User: The target is a PAS domain-containing protein from the Bacteroidota/Chlorobiota group, possibly just one domain of it.

Target sequence: MTTPTPSVSIPDFGSASKSESPHVPVLTLDREGTIQDSNEPARRALEYSSEDSIDPCFFSHVHGRNLQRVMRDLAHMVSHRKQRARWLLRLRTGNGRWRWYRAVARNHLDHSSATIQVHLRPL

Starting minibinder: NEALIRLFFAPVRFFKKNPSLFPIFERFHEDIVSELSKEGGDESKKLISILKSIYRSFYSYLFQ

The predicted pose of the binder on its target:
Amino acid sequence: MTTPTPSVSIPDFGSASKSESPHVPVLTLDREGTIQDSNEPARRALEYSSEDSIDPCFFSHVHGRNLQRVMRDLAHMVSHRKQRARWLLRLRTGNGRWRWYRAVARNHLDHSSATIQVHLRPL
Amino acid sequence: NEALIRLFFAPVRFFKKNPSLFPIFERFHEDIVSELSKEGGDESKKLISILKSIYRSFYSYLFQ
Repeated sequence: MTTPTPSVSIPDFGSASKSESPHVPVLTLDREGTIQDSNEPARRALEYSSEDSIDPCFFSHVHGRNLQRVMRDLAHMVSHRKQRARWLLRLRTGNGRWRWYRAVARNHLDHSSATIQVHLRPL
Repeated sequence: NEALIRLFFAPVRFFKKNPSLFPIFERFHEDIVSELSKEGGDESKKLISILKSIYRSFYSYLFQ
């Protein structure tokens, strides 16, 4: 049984199914790399206050040294050649500085949500 | 393959604001075109033609 989507905000720590865990930082992207949603743990992990807007272009947050790999892996996901990518990324935070994250992107483009779910863990 | 085409257009504004990073887009474009060329087939050839056209238009937009 899957837990509700992040918009429901139900606390849950189960096995790592999808994006149902409210404690895991998650960004939800569309097929163009636009951030459609971010849960509260993701906002905290990226150092945004509740008043701040997050630039919806995922690429704008990614350090240039990581950007080619991210773009290539997303291209493989949207062309149905990749189901998951693991990244070690520097992301620009809401405080304007670069921080390292371990990221796992999961391809849900064939699901009803038609998204790419990016789980983040600050290092 | 419309999703891939849209992904190529999605970063246009980012690279317009960050033209010094354009070599990253060039490498990305080259990687994808190379992989499509290895697979062959009519769909891959059509897609390569579209992506090359996007690259030329984007280059012109950024540097003219």

Advisor: Every structure here, and every verdict on whether binding rises, falls or holds, comes from computation rather than measurement.

User: The first step is L to V at position 4, in the binder's first helix. How does it fare?

Advisor: It scores below the starting design. The binder's L4 rests against the target's A75 and V78, while the valine variant cannot be placed with confidence. Valine is shorter and less suited to helices, so it may fail to reach that hydrophobic patch.

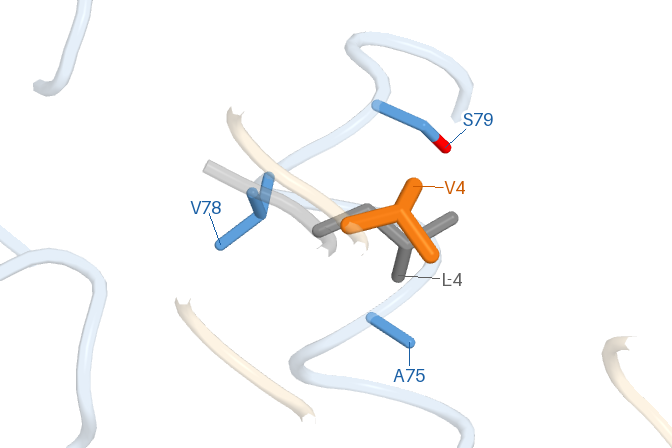
L to V at position 4 beside target A75, V78 and S79, with the old side chain gray, the new one orange and target residues blue. Dashes in these pictures mark polar contacts in a single prediction; the text counts only contacts that most of the models share.

User: What about D to A at position 31, in the second helix?

Advisor: Predicted binding is weaker. D31 hydrogen-bonds to the target's Q68 and forms a salt bridge with R72. Alanine can do neither, which may matter when nothing replaces those contacts, though the variant has no reliable pose to check.

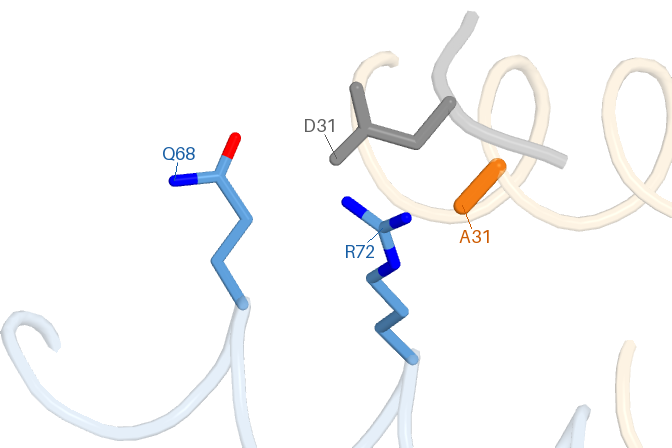
D to A at position 31, with target Q68 and R72.

User: And F to Y at position 28, on the same helix?

Advisor: That substitution is predicted to diminish binding. F28 lies against the target's M71, R72 and A75. The tyrosine variant's placement is uncertain, but its added hydroxyl plausibly lacks room or a hydrogen-bonding partner there.

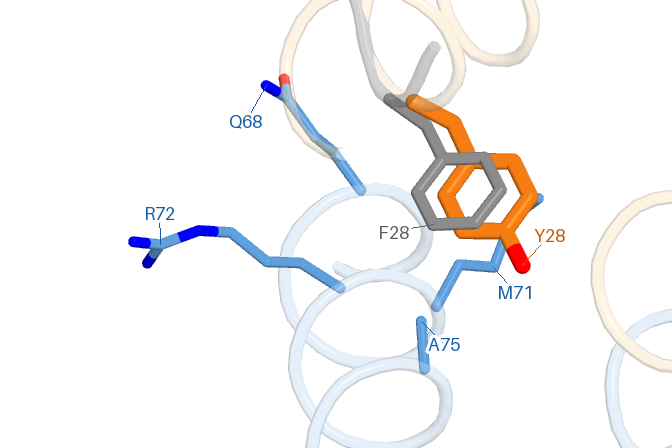
F to Y at position 28, with target Q68, M71, R72 and A75.

User: Back in the first helix, what does F to L at position 15 do?

Advisor: It scores below the starting design, which is still the running best. F15 contacts the target's M71, and methionine sulfur often pairs well with an aromatic ring. Leucine lacks that broad face, a possible reason why no convincing complex emerges.

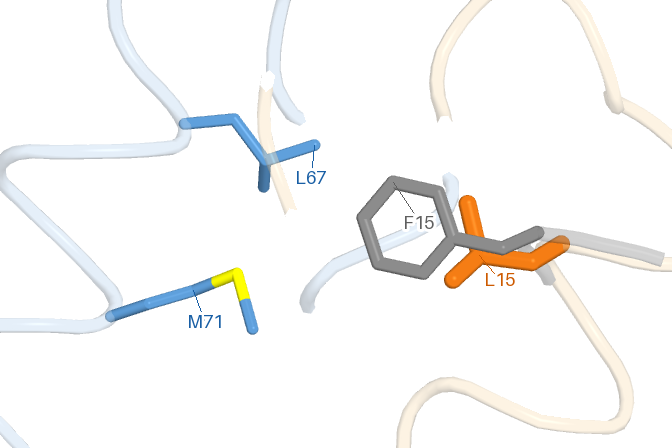
F to L at position 15, with target L67 and M71.

User: Suppose the step is L to I at position 7.

Advisor: Binding is predicted to weaken. L7 nestles among the target's E32, L74, A75 and V78, whereas the isoleucine variant has no dependable pose. The two side chains are equal in size, so branching next to the backbone may be what fits poorly.

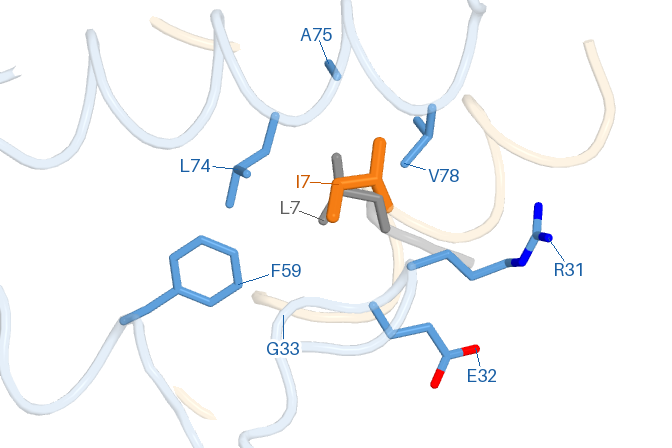
L to I at position 7, with target residues including E32, L74, A75 and V78.

User: How about F to W at position 14?

Advisor: The variant scores below the running best. F14 sits against the target's F59, S60 and L67. Tryptophan's double ring may be too large for that site, although the modelled complex is too uncertain to show a clash.

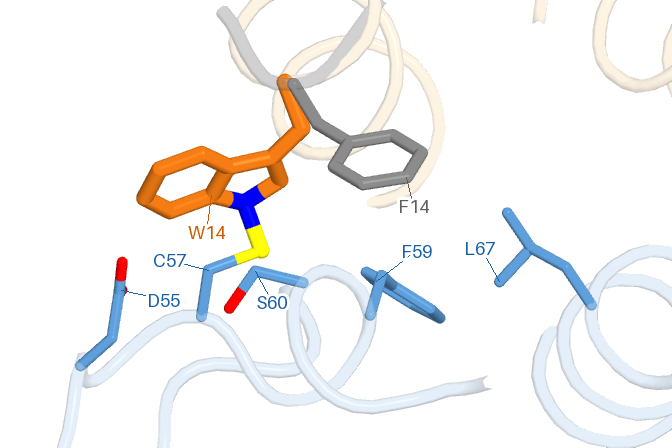
F to W at position 14, with target residues including F59, S60 and L67.

User: What happens with F to V at position 15?

Advisor: Predicted binding is weaker, and the pose is unresolved. Valine has even less surface than leucine to offer the target's M71. Both results suggest that a smaller aliphatic group cannot stand in for this ring.

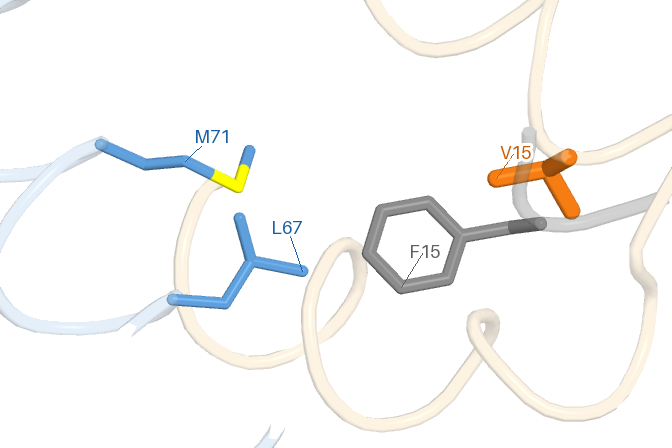
F to V at position 15, with target L67 and M71.

User: And L to N at position 36, in the second helix?

Advisor: This is predicted to diminish binding. L36 only grazes the target's R81, and the variant yields no trustworthy pose, so the contacts explain little. Asparagine is polar and a poor helix former, and might unsettle the binder itself.

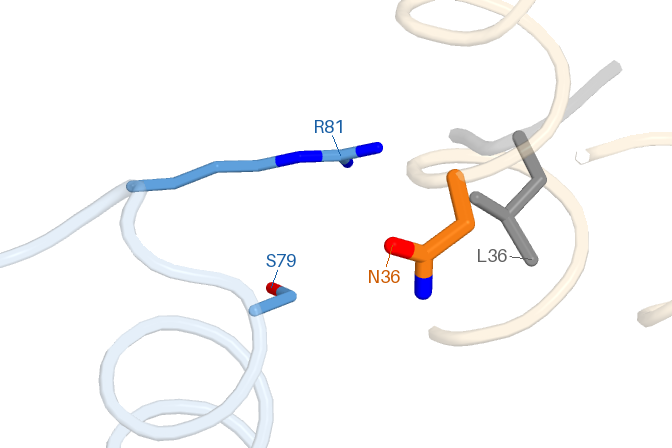
L to N at position 36, laid onto the earlier design's pose, with target S79 and R81.

User: What does F to N at position 14 give?

Advisor: It scores below the running best, with no clear docking arrangement. A small polar amide is a poor match for the target's F59 and L67. Taken with tryptophan, this suggests that the site prefers a hydrophobic group of about phenylalanine's size.

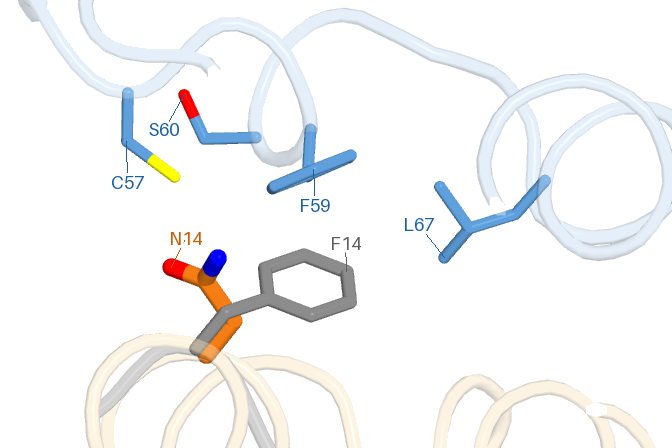
F to N at position 14, laid onto the earlier design's pose, with target C57, F59, S60 and L67.

User: Consider E to Q at position 35, in the second helix.

Advisor: Predicted binding is weaker. E35 hydrogen-bonds to the target's H76. Glutamine could in principle do the same, but the variant is not confidently placed, so the cause stays open. The starting design remains the running best.

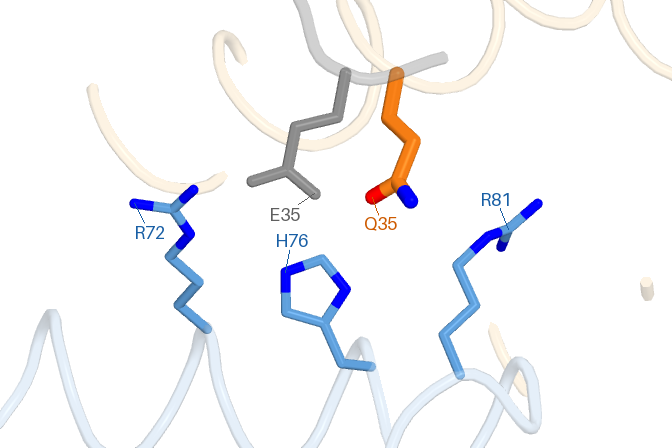
E to Q at position 35, with target R72, H76 and R81.

User: What about I to V at position 48, in the third helix?

Advisor: It scores far above the starting design and becomes the running best. Neither isoleucine nor valine makes lasting contact with the target, so the contacts do not explain the gain. Removing a methyl group may let the binder's helices settle together differently.

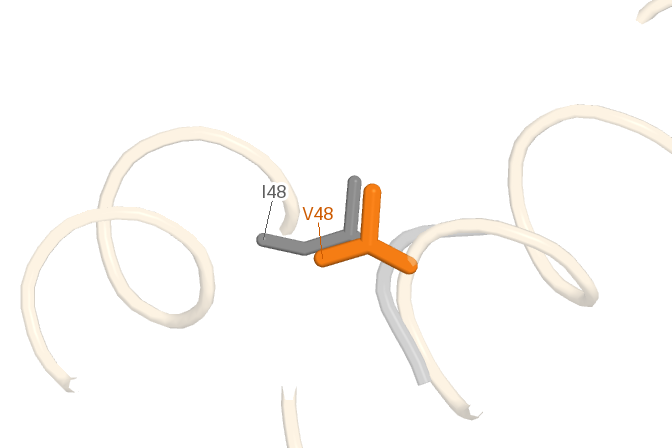
I to V at position 48, with no target residue close enough to draw.

User: With V48 carried forward, how does D to V at position 31 fare?

Advisor: Predicted binding is much weaker. Valine leans on the target's R72 but gives up the salt bridge to it and the hydrogen bond to Q68. Elsewhere, the binder's L4 and E35 pick up S79 and L7 picks up V78, while A3 loses V78 and F28 loses R72 and A75. As with alanine, a small nonpolar group seems a poor replacement, and here it may also dislodge F28.

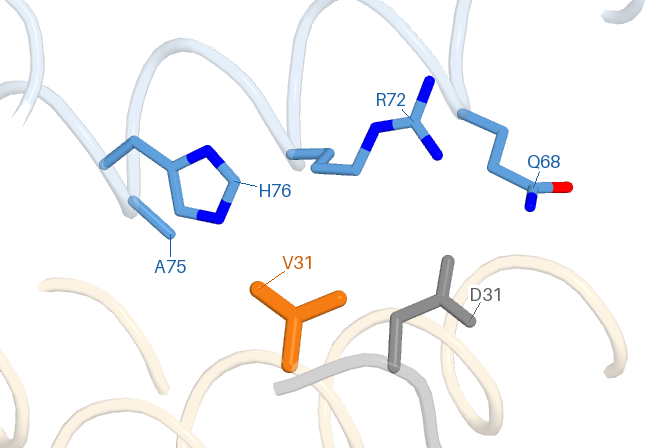
D to V at position 31, with target Q68, R72, A75 and H76.

User: And E to D at position 35?

Advisor: That scores below the running best. Aspartate keeps the hydrogen bond and packing with the target's H76 and adds a salt bridge to R72, while the binder's L7 gains contact with V78. These contacts do not account for the decline, though aspartate's weaker preference for helices might contribute.

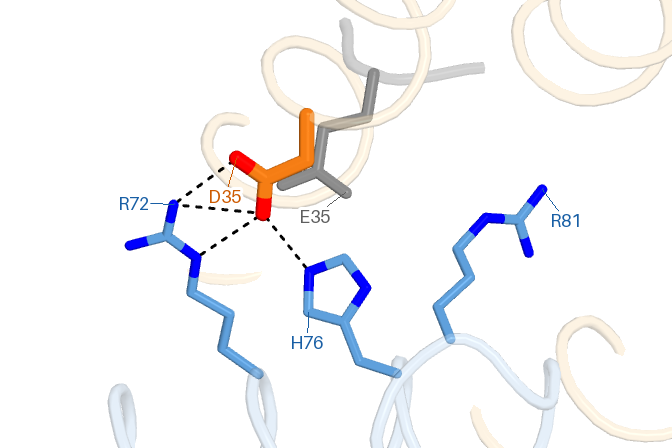
E to D at position 35, with target R72, H76 and R81.

User: What comes of P to I at position 11, in the first helix?

Advisor: It is predicted to boost binding greatly, and it joins V48 in the running best. Isoleucine touches the target's F59 and M71 just as proline does, and the binder's R13 gains a salt bridge to the target's E32. Isoleucine may fill the hydrophobic site better, and it restores a backbone NH that could steady the helix.

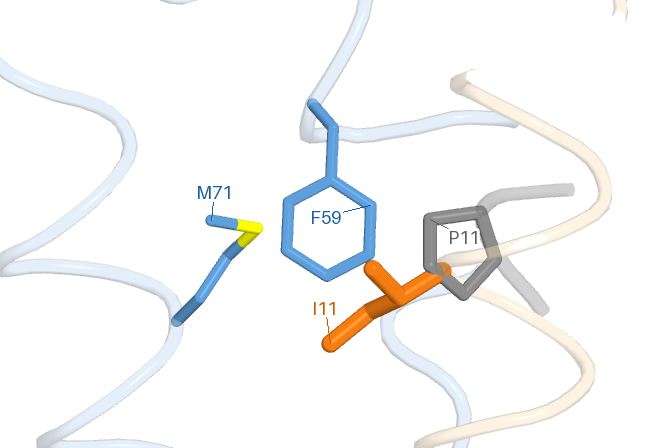
P to I at position 11, with target F59 and M71.

User: On that design, what does I to K at position 54 do, in the third helix?

Advisor: It scores far below the running best. Neither residue touches the target consistently, and the only contact lost is between the binder's A3 and the target's V78, which says little about so large a drop. A charge here may disturb the binder's hydrophobic core.

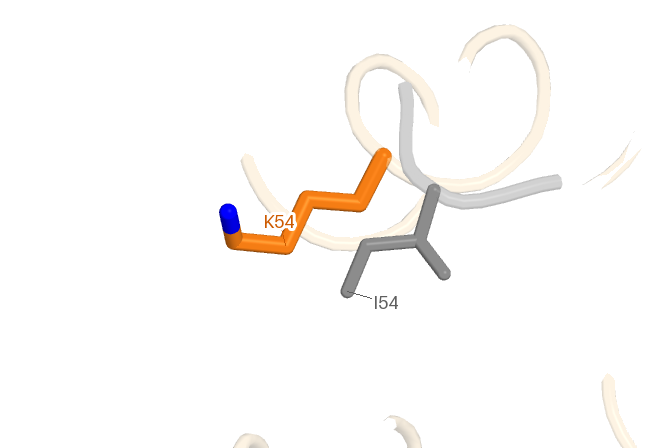
I to K at position 54, with no target residue close enough to draw.

User: How about E to L at position 39?

Advisor: Predicted binding is about the same, so the running best keeps E39. Its salt bridge to the target's R81 gives way to a glancing touch from leucine. That charge pair appears dispensable, perhaps because water competes for it.

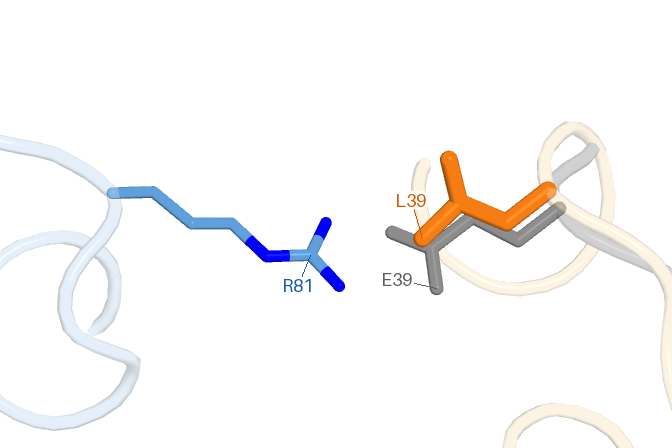
E to L at position 39, with target R81.

User: And R to M at position 13?

Advisor: It scores level with the running best and is not kept. The salt bridge to the target's E32 disappears, and methionine finds no stable partner on the target. This suggests that the bridge is not the main source of the gain from I11.

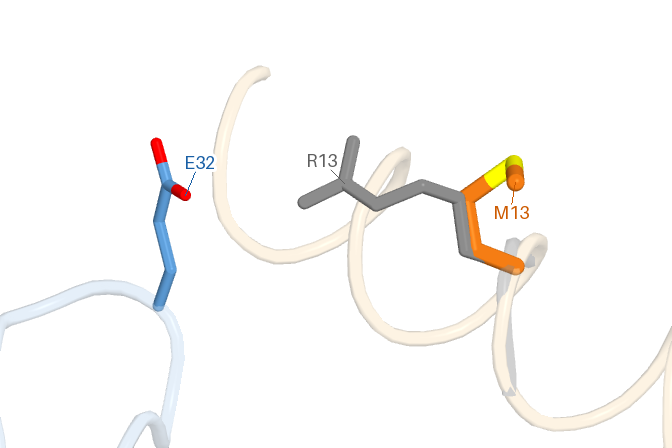
R to M at position 13, with target E32.

User: What about E to V at position 35?

Advisor: Predicted binding is essentially unchanged, and E35 stays. Valine replaces the hydrogen bond to the target's H76 with nonpolar contact. The binder's D31 and I32 now press on R72, while A3 loses V78. So neither charge nor hydrogen bonding looks essential here, although glutamine and aspartate fare worse in earlier designs.

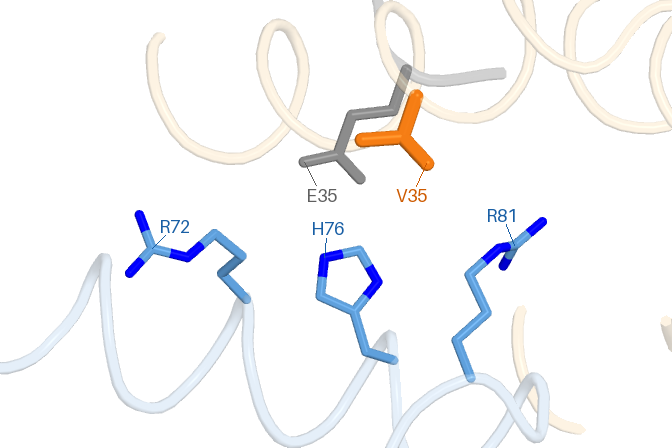
E to V at position 35, with target R72, H76 and R81.

User: And D to Y at position 31?

Advisor: It scores about even with the running best and is not adopted. In this design D31 hydrogen-bonds to the target's Q68; tyrosine instead lies along R72 and H76 and hydrogen-bonds to H76. The binder's I24 and F28 gain backbone hydrogen bonds to Q68, while I24 loses its packing on Q68, I32 loses A75 and E35 loses its bond to H76. Tyrosine's reach and hydroxyl may compensate in a way alanine and valine cannot, though each sits in a different background.

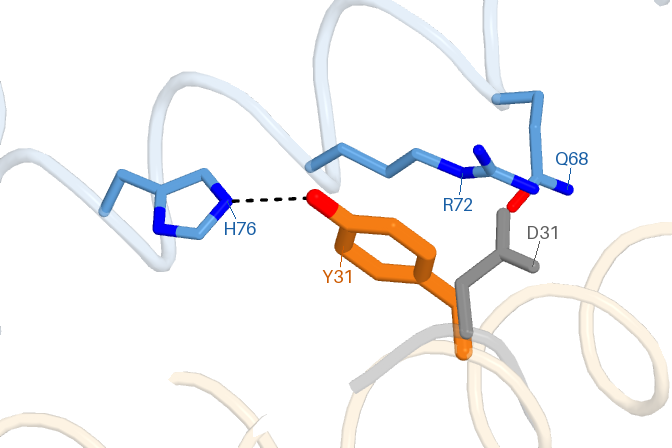
D to Y at position 31, with target Q68, R72 and H76.

User: Which design is best overall, and what does this target want?

Advisor: The best combines I to V at position 48 with P to I at position 11. It scores far above the start and has a confidently predicted interface.

Final sequence: NEALIRLFFAIVRFFKKNPSLFPIFERFHEDIVSELSKEGGDESKKLVSILKSIYRSFYSYLFQ

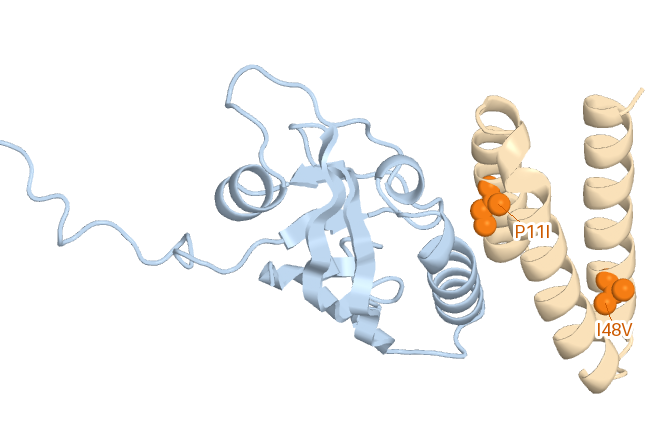
The whole final complex, with the target pale blue, the binder pale orange and side chains that differ from the start as orange spheres.

The predictions favor closely fitted hydrophobic side chains against the target's F59, L67, M71, L74, A75 and V78. On the binder, that means leucine at 4 and 7, isoleucine rather than proline at 11, and phenylalanine at 14, 15 and 28, supported by A3, I24 and I32. Even conservative replacements at 4, 7, 14, 15 and 28 weaken predicted binding, though their uncertain poses leave the reasons tentative.

Toward the target's Q68, R72 and H76, the predictions favor a side chain able to hydrogen-bond at binder position 31, either aspartate or tyrosine, and glutamate or valine at 35. The salt bridges from 13 and 39 each appear optional. Away from the interface, they favor valine at 48 and keeping 36 and 54 hydrophobic. The choices to avoid are small nonpolar residues at 31, glutamine or aspartate at 35, asparagine at 36 and lysine at 54.